User: The target is a nucleotidyltransferase from Acidianus.

Target sequence: MNDLSSLCKKAQALGFYGSYTRKEDYVEDLSDINVFALSDDKSILLDLASLGYSPVVISSKYFEEICMKGDPLCHYIYYDSDLICGEFPAVKPSINEYTCKRFANMSISSIQLSREAFLRQDEKGSLTWTFRSIRSLIQYISCLGGSIPFSNSQIKEKCLSLGKEVCETLYIIQEKRERLEAISASLILKVEKLVKSVIKETV

Starting minibinder: QEIWRFRIGKNKELIAVLQAIHEVLKSTKDEDVKEIVQEIFEFLAKHAPRLSKKELRNLLAIVRFIKKQDQQ

Here is the predicted structure of the unmutated complex.
């Protein structure tokens, strides 16, 4: 926290985003501590990463562009964040077809990364990517309805629109995250089937 | 590249490599060392989610060797 204050000089805006912004969502031994920097100084990336944060660095100008485009990253940084210092440029994050398609693609790519992590025997990675996959799936469907949930409670509230099986699968994954338990190949395959069924997309 | 990011998680091996890289880049006066270590950093930025613990330990050994040679 205090080390981050010294880096404010390198950024127009610096902050936390994602689960670290909410005590109830953050899993200490599993969750990333996500930090964004709106900055033209690319050296801040290594500064933040070497402290153990999971950084994303983009210029203020490009941040404005992705917000206009409706990229999910804009929504995370703008709506699901706590500023440490600085301020956002004037933006109005869009929700459109591109936004929702990006969430769908994130869901698909996340389950693929989970399979890869599983094969490497990276249990924490596999668990994390599986959770990200089902969360992105729920975000995709909610996006089609004009809203984007971020918190675990919002995700849980929205999962019912996808059906009982999706919600039950989410609850199993969330419980395994809380207990730091490994997931099985069968659970990964179940999530993959749910993702494909809901998105109706295959290779 | 318009977006620069790392997903560190709790990957202790990745953090160790990044800290070693940071130390070299802060201290080195050798442009060849700087270039090589910056290449390693860019490789990590692109590929880290797909690297094993063994691969990260190997990269750490390489960066530490470079640091040791640079200090001589």
């Amino acid at each position: 926290m205090n080390d981050l204050s010294s880096l404010c000089k390198k950024a127009q805006a610096l902050g936390f985003y994602g689960s670290y912004t909410r005590k109830e969502d953050y899993v200490e031994d599993l969750s990333d501590i996500n930090v964004f920097a709106l900055s033209d100084d690319k050296s801040i990336l290594l500064d933040l990463a070497s402290l153990g944060y999971s950084p994303v660095v983009i210029s203020s100008k490009y941040f404005e562009e992705i917000c206009m485009k409706g990229d999910p990253l804009c929504h995370y940084i703008y709506y699901d964040s706590d500023l440490i210092c600085g301020e956002f440029p004037a933006v109005k994050p869009s929700i459109n077809e591109y936004t929702c398609k990006r969430f769908a693609n994130m869901s698909i790519s996340s389950i693929q990364l989970s399979r890869e992590a599983f094969l490497r025997q990276d249990e924490k990675g596999s668990l994390t990517w599986t959770f990200r996959s089902i969360r992105s799936l729920i975000q995709y469907i909610s996006c089609l309805g004009g809203s984007i949930p971020f918190s675990n409670s919002q995700i849980k509230e929205k999962c019912l629109s996808l059906g009982k099986e999706v919600c039950e699968t989410l609850y199993i994954i969330q419980e395994k995250r809380e207990r730091l338990e490994a997931i099985s190949a069968s659970l990964i395959l179940k999530v993959e089937k749910l993702v494909k069924s809901v998105i109706k997309e295959t290779v | 590249q318009e977006i620069w990011r790392f997903r560190i998680g709790k990957n202790k091996e990745l953090i160790a490599v990044l800290q070693a890289i940071h130390e070299v880049l802060k201290s080195t006066k050798d442009e060849d060392v700087k270039e090589i270590v910056q290449e390693i950093f860019e490789f990590l930025a692109k590929h880290a989610p797909r690297l094993s613990k063994k691969e990260l330990r190997n990269l750490l050994a390489i960066v530490r060797f470079i640091k040791k040679q640079d200090q001589q």

All structures and binding effects here are predictions, and none is measured. What does F6W do in the binder's strand?

Expert: F6W is predicted to diminish binding sharply. Phe6 lies against the target's Leu45, Ala49 and Pro55. Trp6 keeps the backbone hydrogen bond and packing with Pro55 but loses the other two, perhaps because its larger ring fits this hydrophobic patch poorly. The starting design remains the running best.

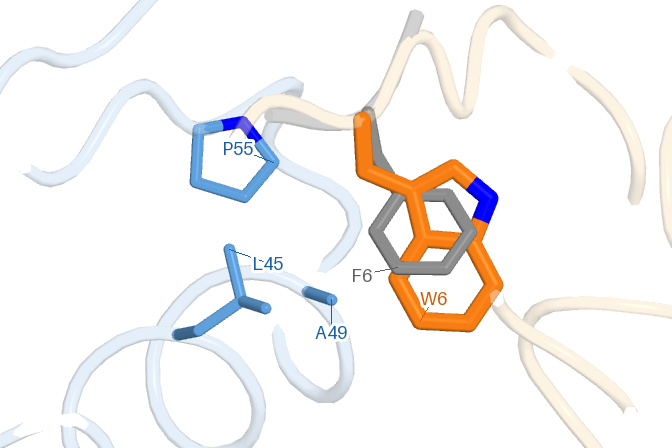
F6W beside target Leu45, Ala49 and Pro55, with the old side chain gray, the new one orange and target residues blue. The close-ups each come from a single predicted structure, whose polar contacts are dashed; the text follows the consensus of the predictions, so the two can differ.

User: What about K10F, in the loop after the strand?

Expert: This mutant is inferior by the score. Lys10 hydrogen-bonds to the target's Tyr26 and Ser31 backbone while resting against Asp29 and Leu30. Phe10 touches target Tyr26, Asp29, Ser31 and Ile33, but its ring cannot make those bonds. The new packing apparently does not compensate, and Lys10 stays.

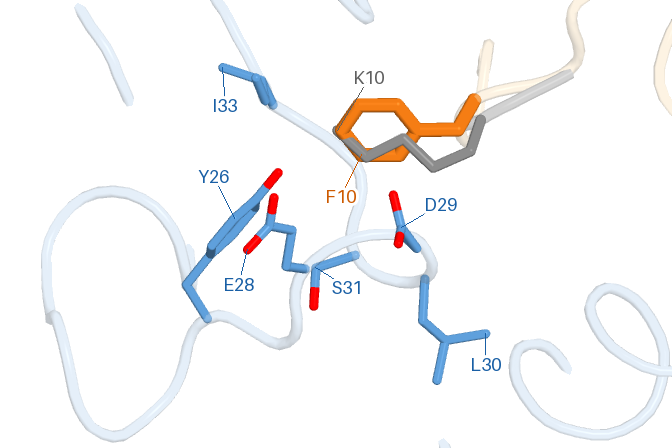
K10F with target Tyr26, Asp29, Leu30, Ser31 and Ile33.

User: And E2N, near the binder's amino terminus?

Expert: Predicted binding is about the same. Asn2 leans on the target's Tyr62 as Glu2 does, suggesting that this contact needs no negative charge. The edit is not kept.

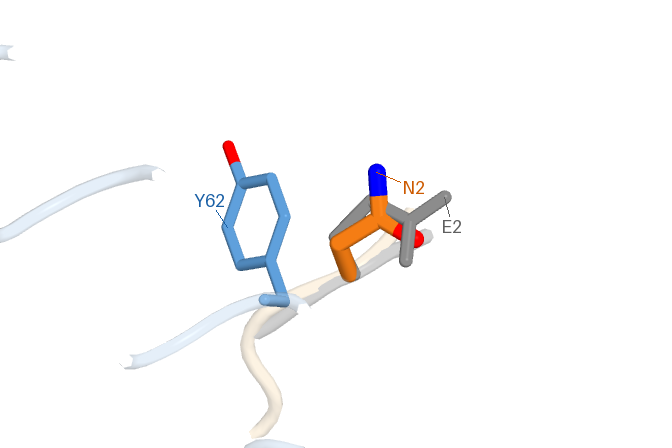
E2N next to target Tyr62.

User: How does R50N fare in the binder's second helix?

Expert: It is level with the running best by the score. Arg50 touches the target's Leu113 and forms a salt bridge with Glu116, whereas Asn50 has no lasting contact. Elsewhere, binder Phe6, Arg7 and Ile8 lose their packing against target Leu45, Trp129 and Ser54 respectively, and Ile8 gains target Ala49. The contacts do not explain why these losses cost so little. Arg50 stays.

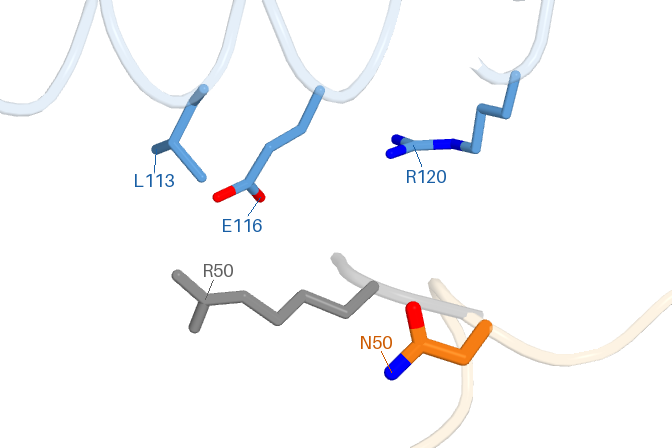
R50N with target Leu113, Glu116 and Arg120.

User: What about an aromatic ring there, R50Y?

Expert: By the model, this mutant is about as likely to bind as the running best, and it is set aside. Tyr50 only grazes the target's Leu113, Glu116 and Arg120. Binder Phe6 loses target Leu45, while target Ser54 loses its packing with binder Ile8 and its bond to the Gly9 backbone. The missing salt bridge seems to count for little.

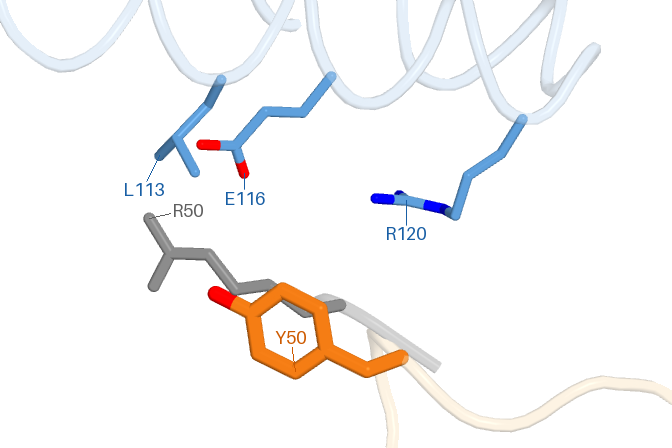
R50Y alongside target Leu113, Glu116 and Arg120.

User: What does R7K do, just past the binder's strand?

Expert: It leaves predicted binding essentially unchanged. Arg7 rests on the target's Trp129, close to the like charge of Arg132. Lys7 instead hydrogen-bonds to target Asn34, and binder Arg5 loses its bond to target Tyr17. Gains and losses may cancel, and Arg7 is retained.

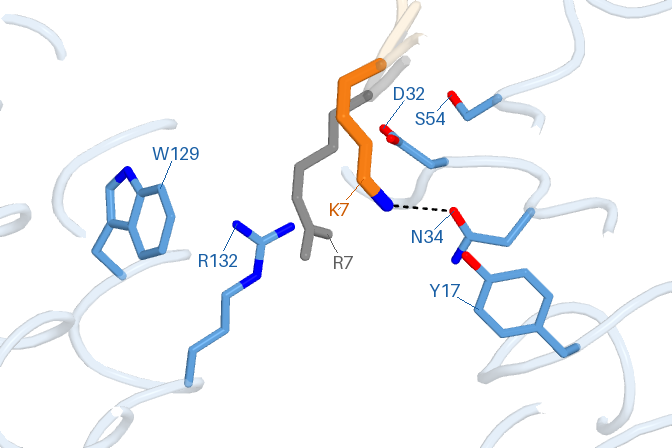
R7K with target Tyr17, Asn34, Trp129 and Arg132.

User: And R50M?

Expert: R50M is neither superior nor inferior by the score. Met50 gives up the target's Leu113 and Glu116 without finding a stable partner, and the same contacts with target Leu45 and Ser54 disappear as with R50Y. Arg50 stays, though its side chain looks dispensable, perhaps because water competes with its salt bridge.

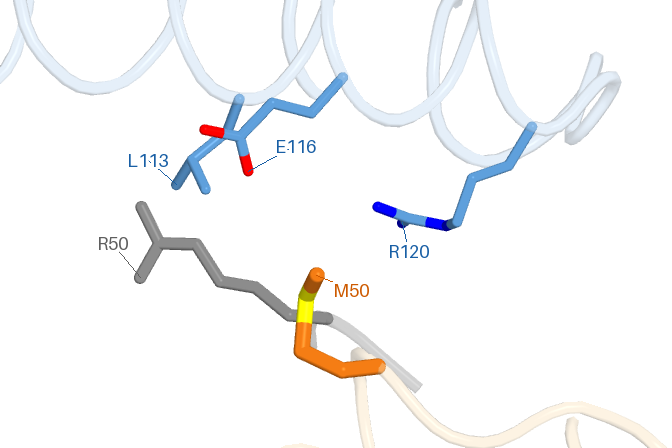
R50M shown with target Leu113, Glu116 and Arg120.

User: What happens with K10I?

Expert: The mutant is far less likely to bind, by the model, and is dropped. Ile10 touches the target's Asp29 and Lys124, but the hydrogen bonds to Tyr26 and Ser31 are gone. Both hydrophobic replacements lose ground, which suggests that this polar, acidic target loop prefers lysine's long, positively charged hydrogen-bond donor.

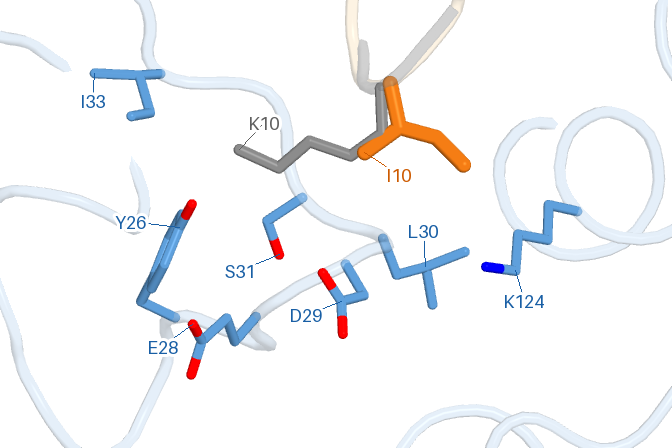
K10I with target Tyr26, Asp29, Ser31 and Lys124.

User: How about I8V, in the same binder loop?

Expert: I8V is predicted to boost binding, and this mutant becomes the running best. Ile8 lies against the target's Gly52, Tyr53 and Ser54. Val8 trades the Ser54 packing for Ala49 while keeping its backbone hydrogen bond to Ser54. Binder Leu18 also gains contact with target Ser50, although binder His22 loses its bond to that serine and binder Arg5 leaves target Val56. One carbon shorter, valine may sit more comfortably against this target loop.

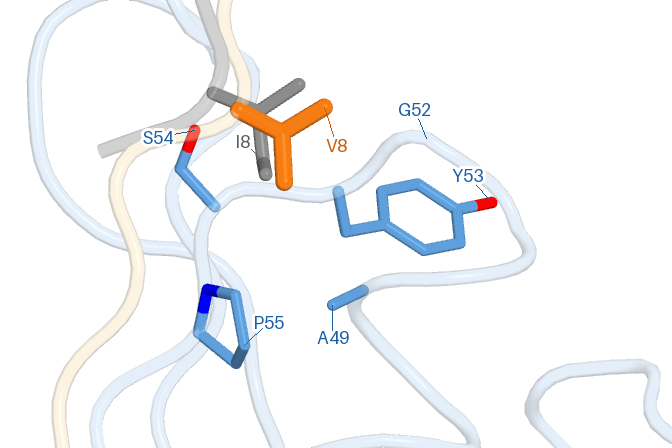
I8V with target Ala49, Gly52, Tyr53 and Ser54.

User: With Val8 in place, what does R7K do?

Expert: It ties with the running best by the score. Lys7 loses the target's Trp129 and remains near Arg132, so any repulsion persists. Binder Arg5 exchanges its bond to target Tyr17 for contact with Val56. Arg7 stays, but its packing appears to contribute little.

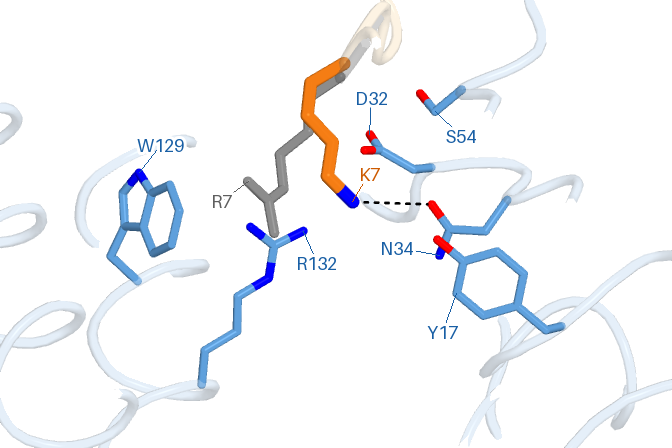
R7K in the Val8 design, with target Tyr17, Trp129 and Arg132.

User: Back in the strand, what about F6K?

Expert: A large drop in binding is predicted. In the running best, Phe6 covers the target's Ala49 and Pro55 and pairs with the Pro55 backbone. With Lys6, the binder cannot be placed reliably, so its contacts are unknown. A plausible cause is the cost of burying a charge on a hydrophobic surface. The edit is discarded.

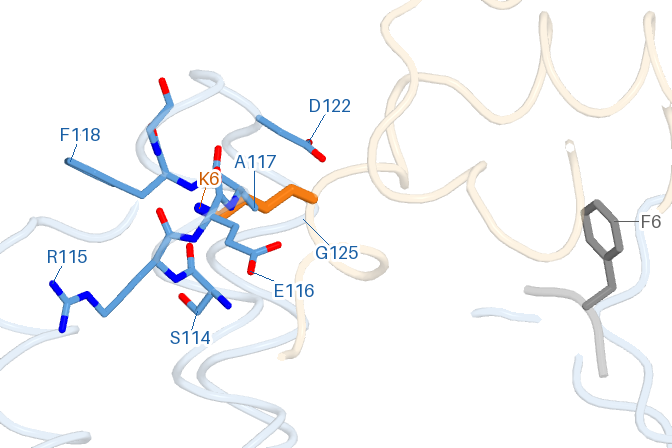
F6K laid onto the earlier design's pose, with target Ser114 through Leu119, Asp122 and Gly125 drawn.

User: What does I21L do in the binder's first helix?

Expert: Modelled binding hardly moves. Ile21 sits against the target's Leu46, which Leu21 only brushes. Binder Leu18, His22 and Phe41 also cover that leucine, which may cushion the change. Ile21 is retained.

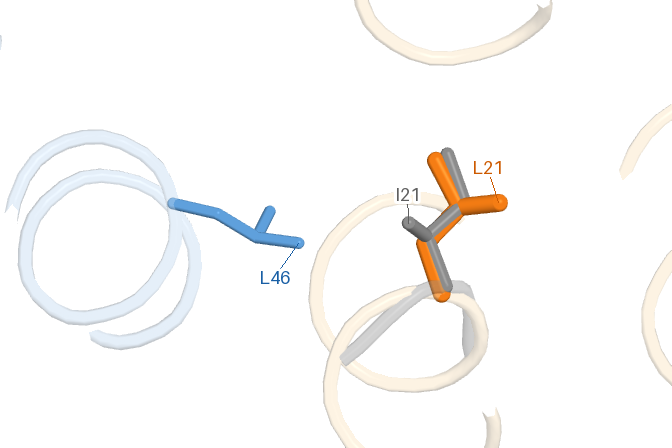
I21L beside target Leu46.

User: And R5I, in the strand?

Expert: By the model, it is no more or less likely to bind. Arg5 hydrogen-bonds to the target's Tyr17, whereas Ile5 packs against Val56. This looks like an even exchange of a polar contact for a hydrophobic one, and the running best stands.

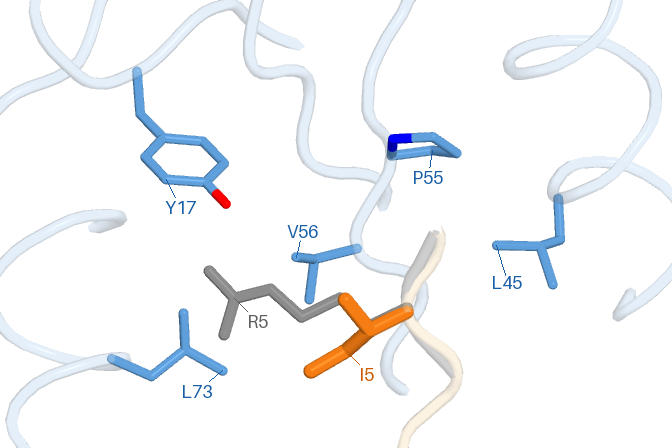
R5I with target Tyr17, Pro55 and Val56.

User: How does F6I fare?

Expert: F6I is superior by the score and joins I8V in the running best. Ile6 keeps phenylalanine's backbone hydrogen bond and packing with the target's Pro55, though it loses Ala49. Binder Arg5 now touches target Val56, and binder Val8 reaches target Ser54. Target Ser50 regains its bond with binder His22 and loses contact with binder Leu18.

Since Trp6 also loses Ala49, that contact alone cannot explain the outcomes here. Isoleucine is compact, hydrophobic and beta-branched, a shape that suits strands, so it may let its neighbors settle against the target.

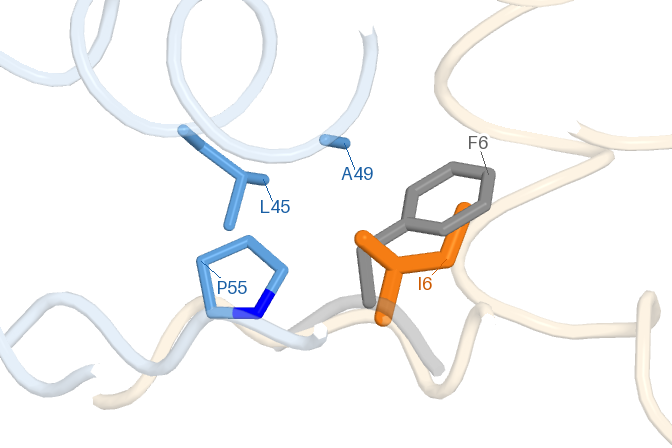
F6I with target Leu45, Ala49 and Pro55.

User: What about L51I, in the loop after the binder's second helix?

Expert: It is predicted neither to boost nor to diminish binding. Leu51 just skims the target's Arg120, and Ile51 has no persistent contact, so there seems to be little at stake. Leu51 stays.

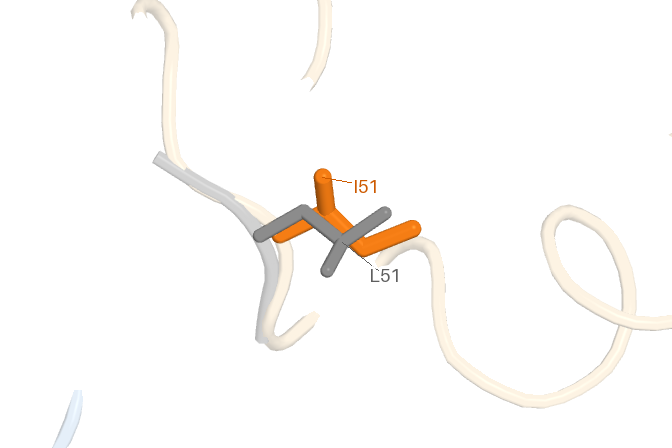
L51I, with no target residue near enough to draw.

User: What does E2S do?

Expert: The mutant is on a par with the running best by the score. Where Glu2 rests on the target's Tyr62, the shorter Ser2 makes only glancing contact with Val57, Ile58 and Tyr62. Close packing seems optional here, and the edit is not carried forward.

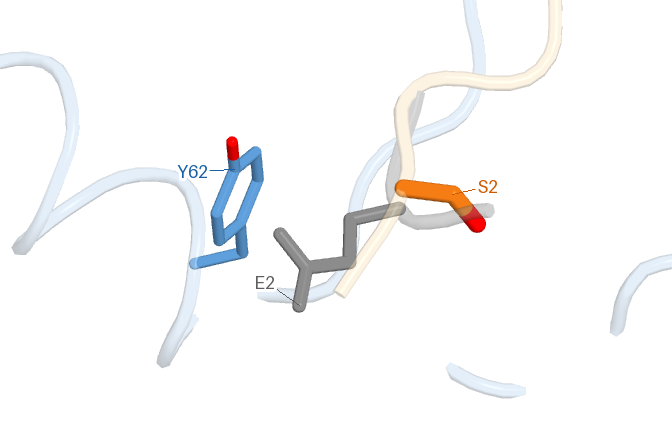
E2S next to target Tyr62.

User: And reversing the charge, with E2K?

Expert: Predicted binding holds steady. Lys2 lies against the target's Tyr62 as Glu2 does. Acidic, neutral and basic side chains all fare alike, so charge appears unimportant at this position. Glu2 remains.

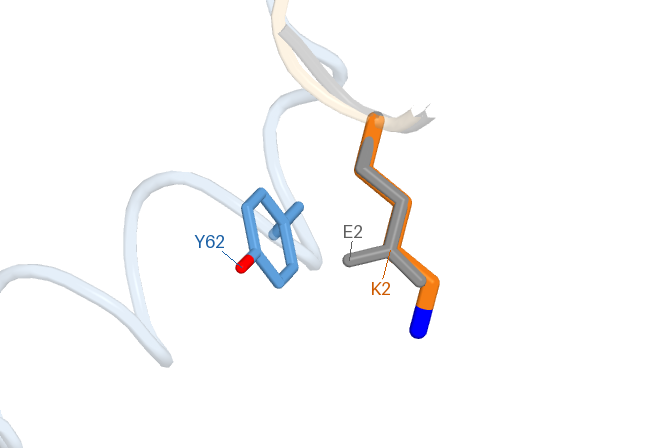
E2K beside target Tyr62.

User: What about the reversal R5E?

Expert: This mutant is about as likely to bind as the running best, by the model. Glu5 keeps the contact with the target's Val56 but loses the bond to Tyr17, and the binder's Gly9 backbone loses its bond to target Asp32. Neither bond seems decisive, and Arg5 stays.

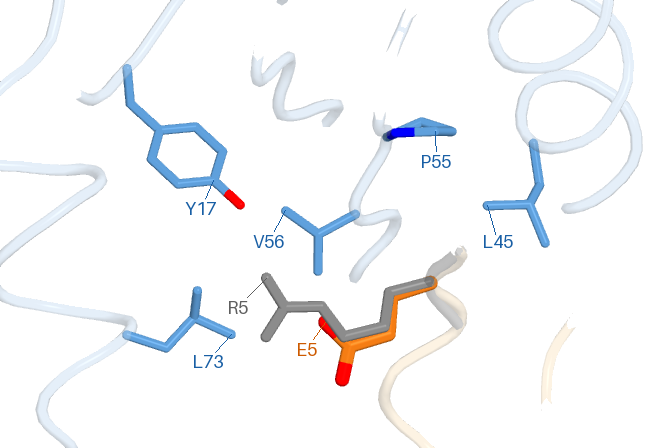
R5E with target Tyr17, Pro55 and Val56.

User: Which design is best overall?

Expert: The design carrying I8V and F6I is far superior to the start by the score, and its interface is predicted with confidence.

Its sequence is: QEIWRIRVGKNKELIAVLQAIHEVLKSTKDEDVKEIVQEIFEFLAKHAPRLSKKELRNLLAIVRFIKKQDQQ

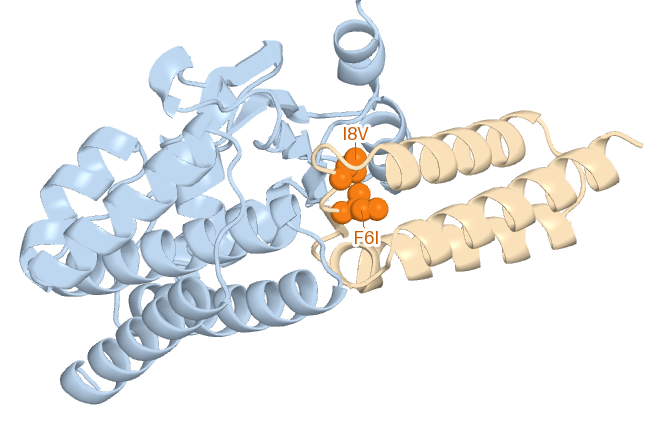
The final complex, with the target pale blue, the binder pale orange and the side chains changed by F6I and I8V as orange spheres.

User: What does this target want from a binder?

Expert: The predictions favor a short strand that pairs with the target's backbone, binder Trp4 with target Val57 and binder Ile6 with target Pro55, followed by a closely fitting loop. Of the positions tested, binder 6, 8 and 10 matter most. Compact, branched hydrophobic side chains do best at the first two: isoleucine against target Pro55, and valine against target Ala49 and Gly52 through Ser54. Position 10 favors lysine, which hydrogen-bonds to target Tyr26 and Ser31.

In the model, binder Ile3, Trp4, Leu18, Ile21 and Phe41 cover further hydrophobic surface, including target Leu45, Leu46 and Ile58, while binder His22 bonds to target Asp47 and Ser50. Among these binder residues only Ile21 is varied, and it tolerates leucine. Binder positions 2, 5, 7, 50 and 51 accept every replacement tried, without gain.

The predictions argue against a very bulky ring or a positive charge at binder position 6, and against trading the hydrogen bonds of Lys10 for hydrophobic contact.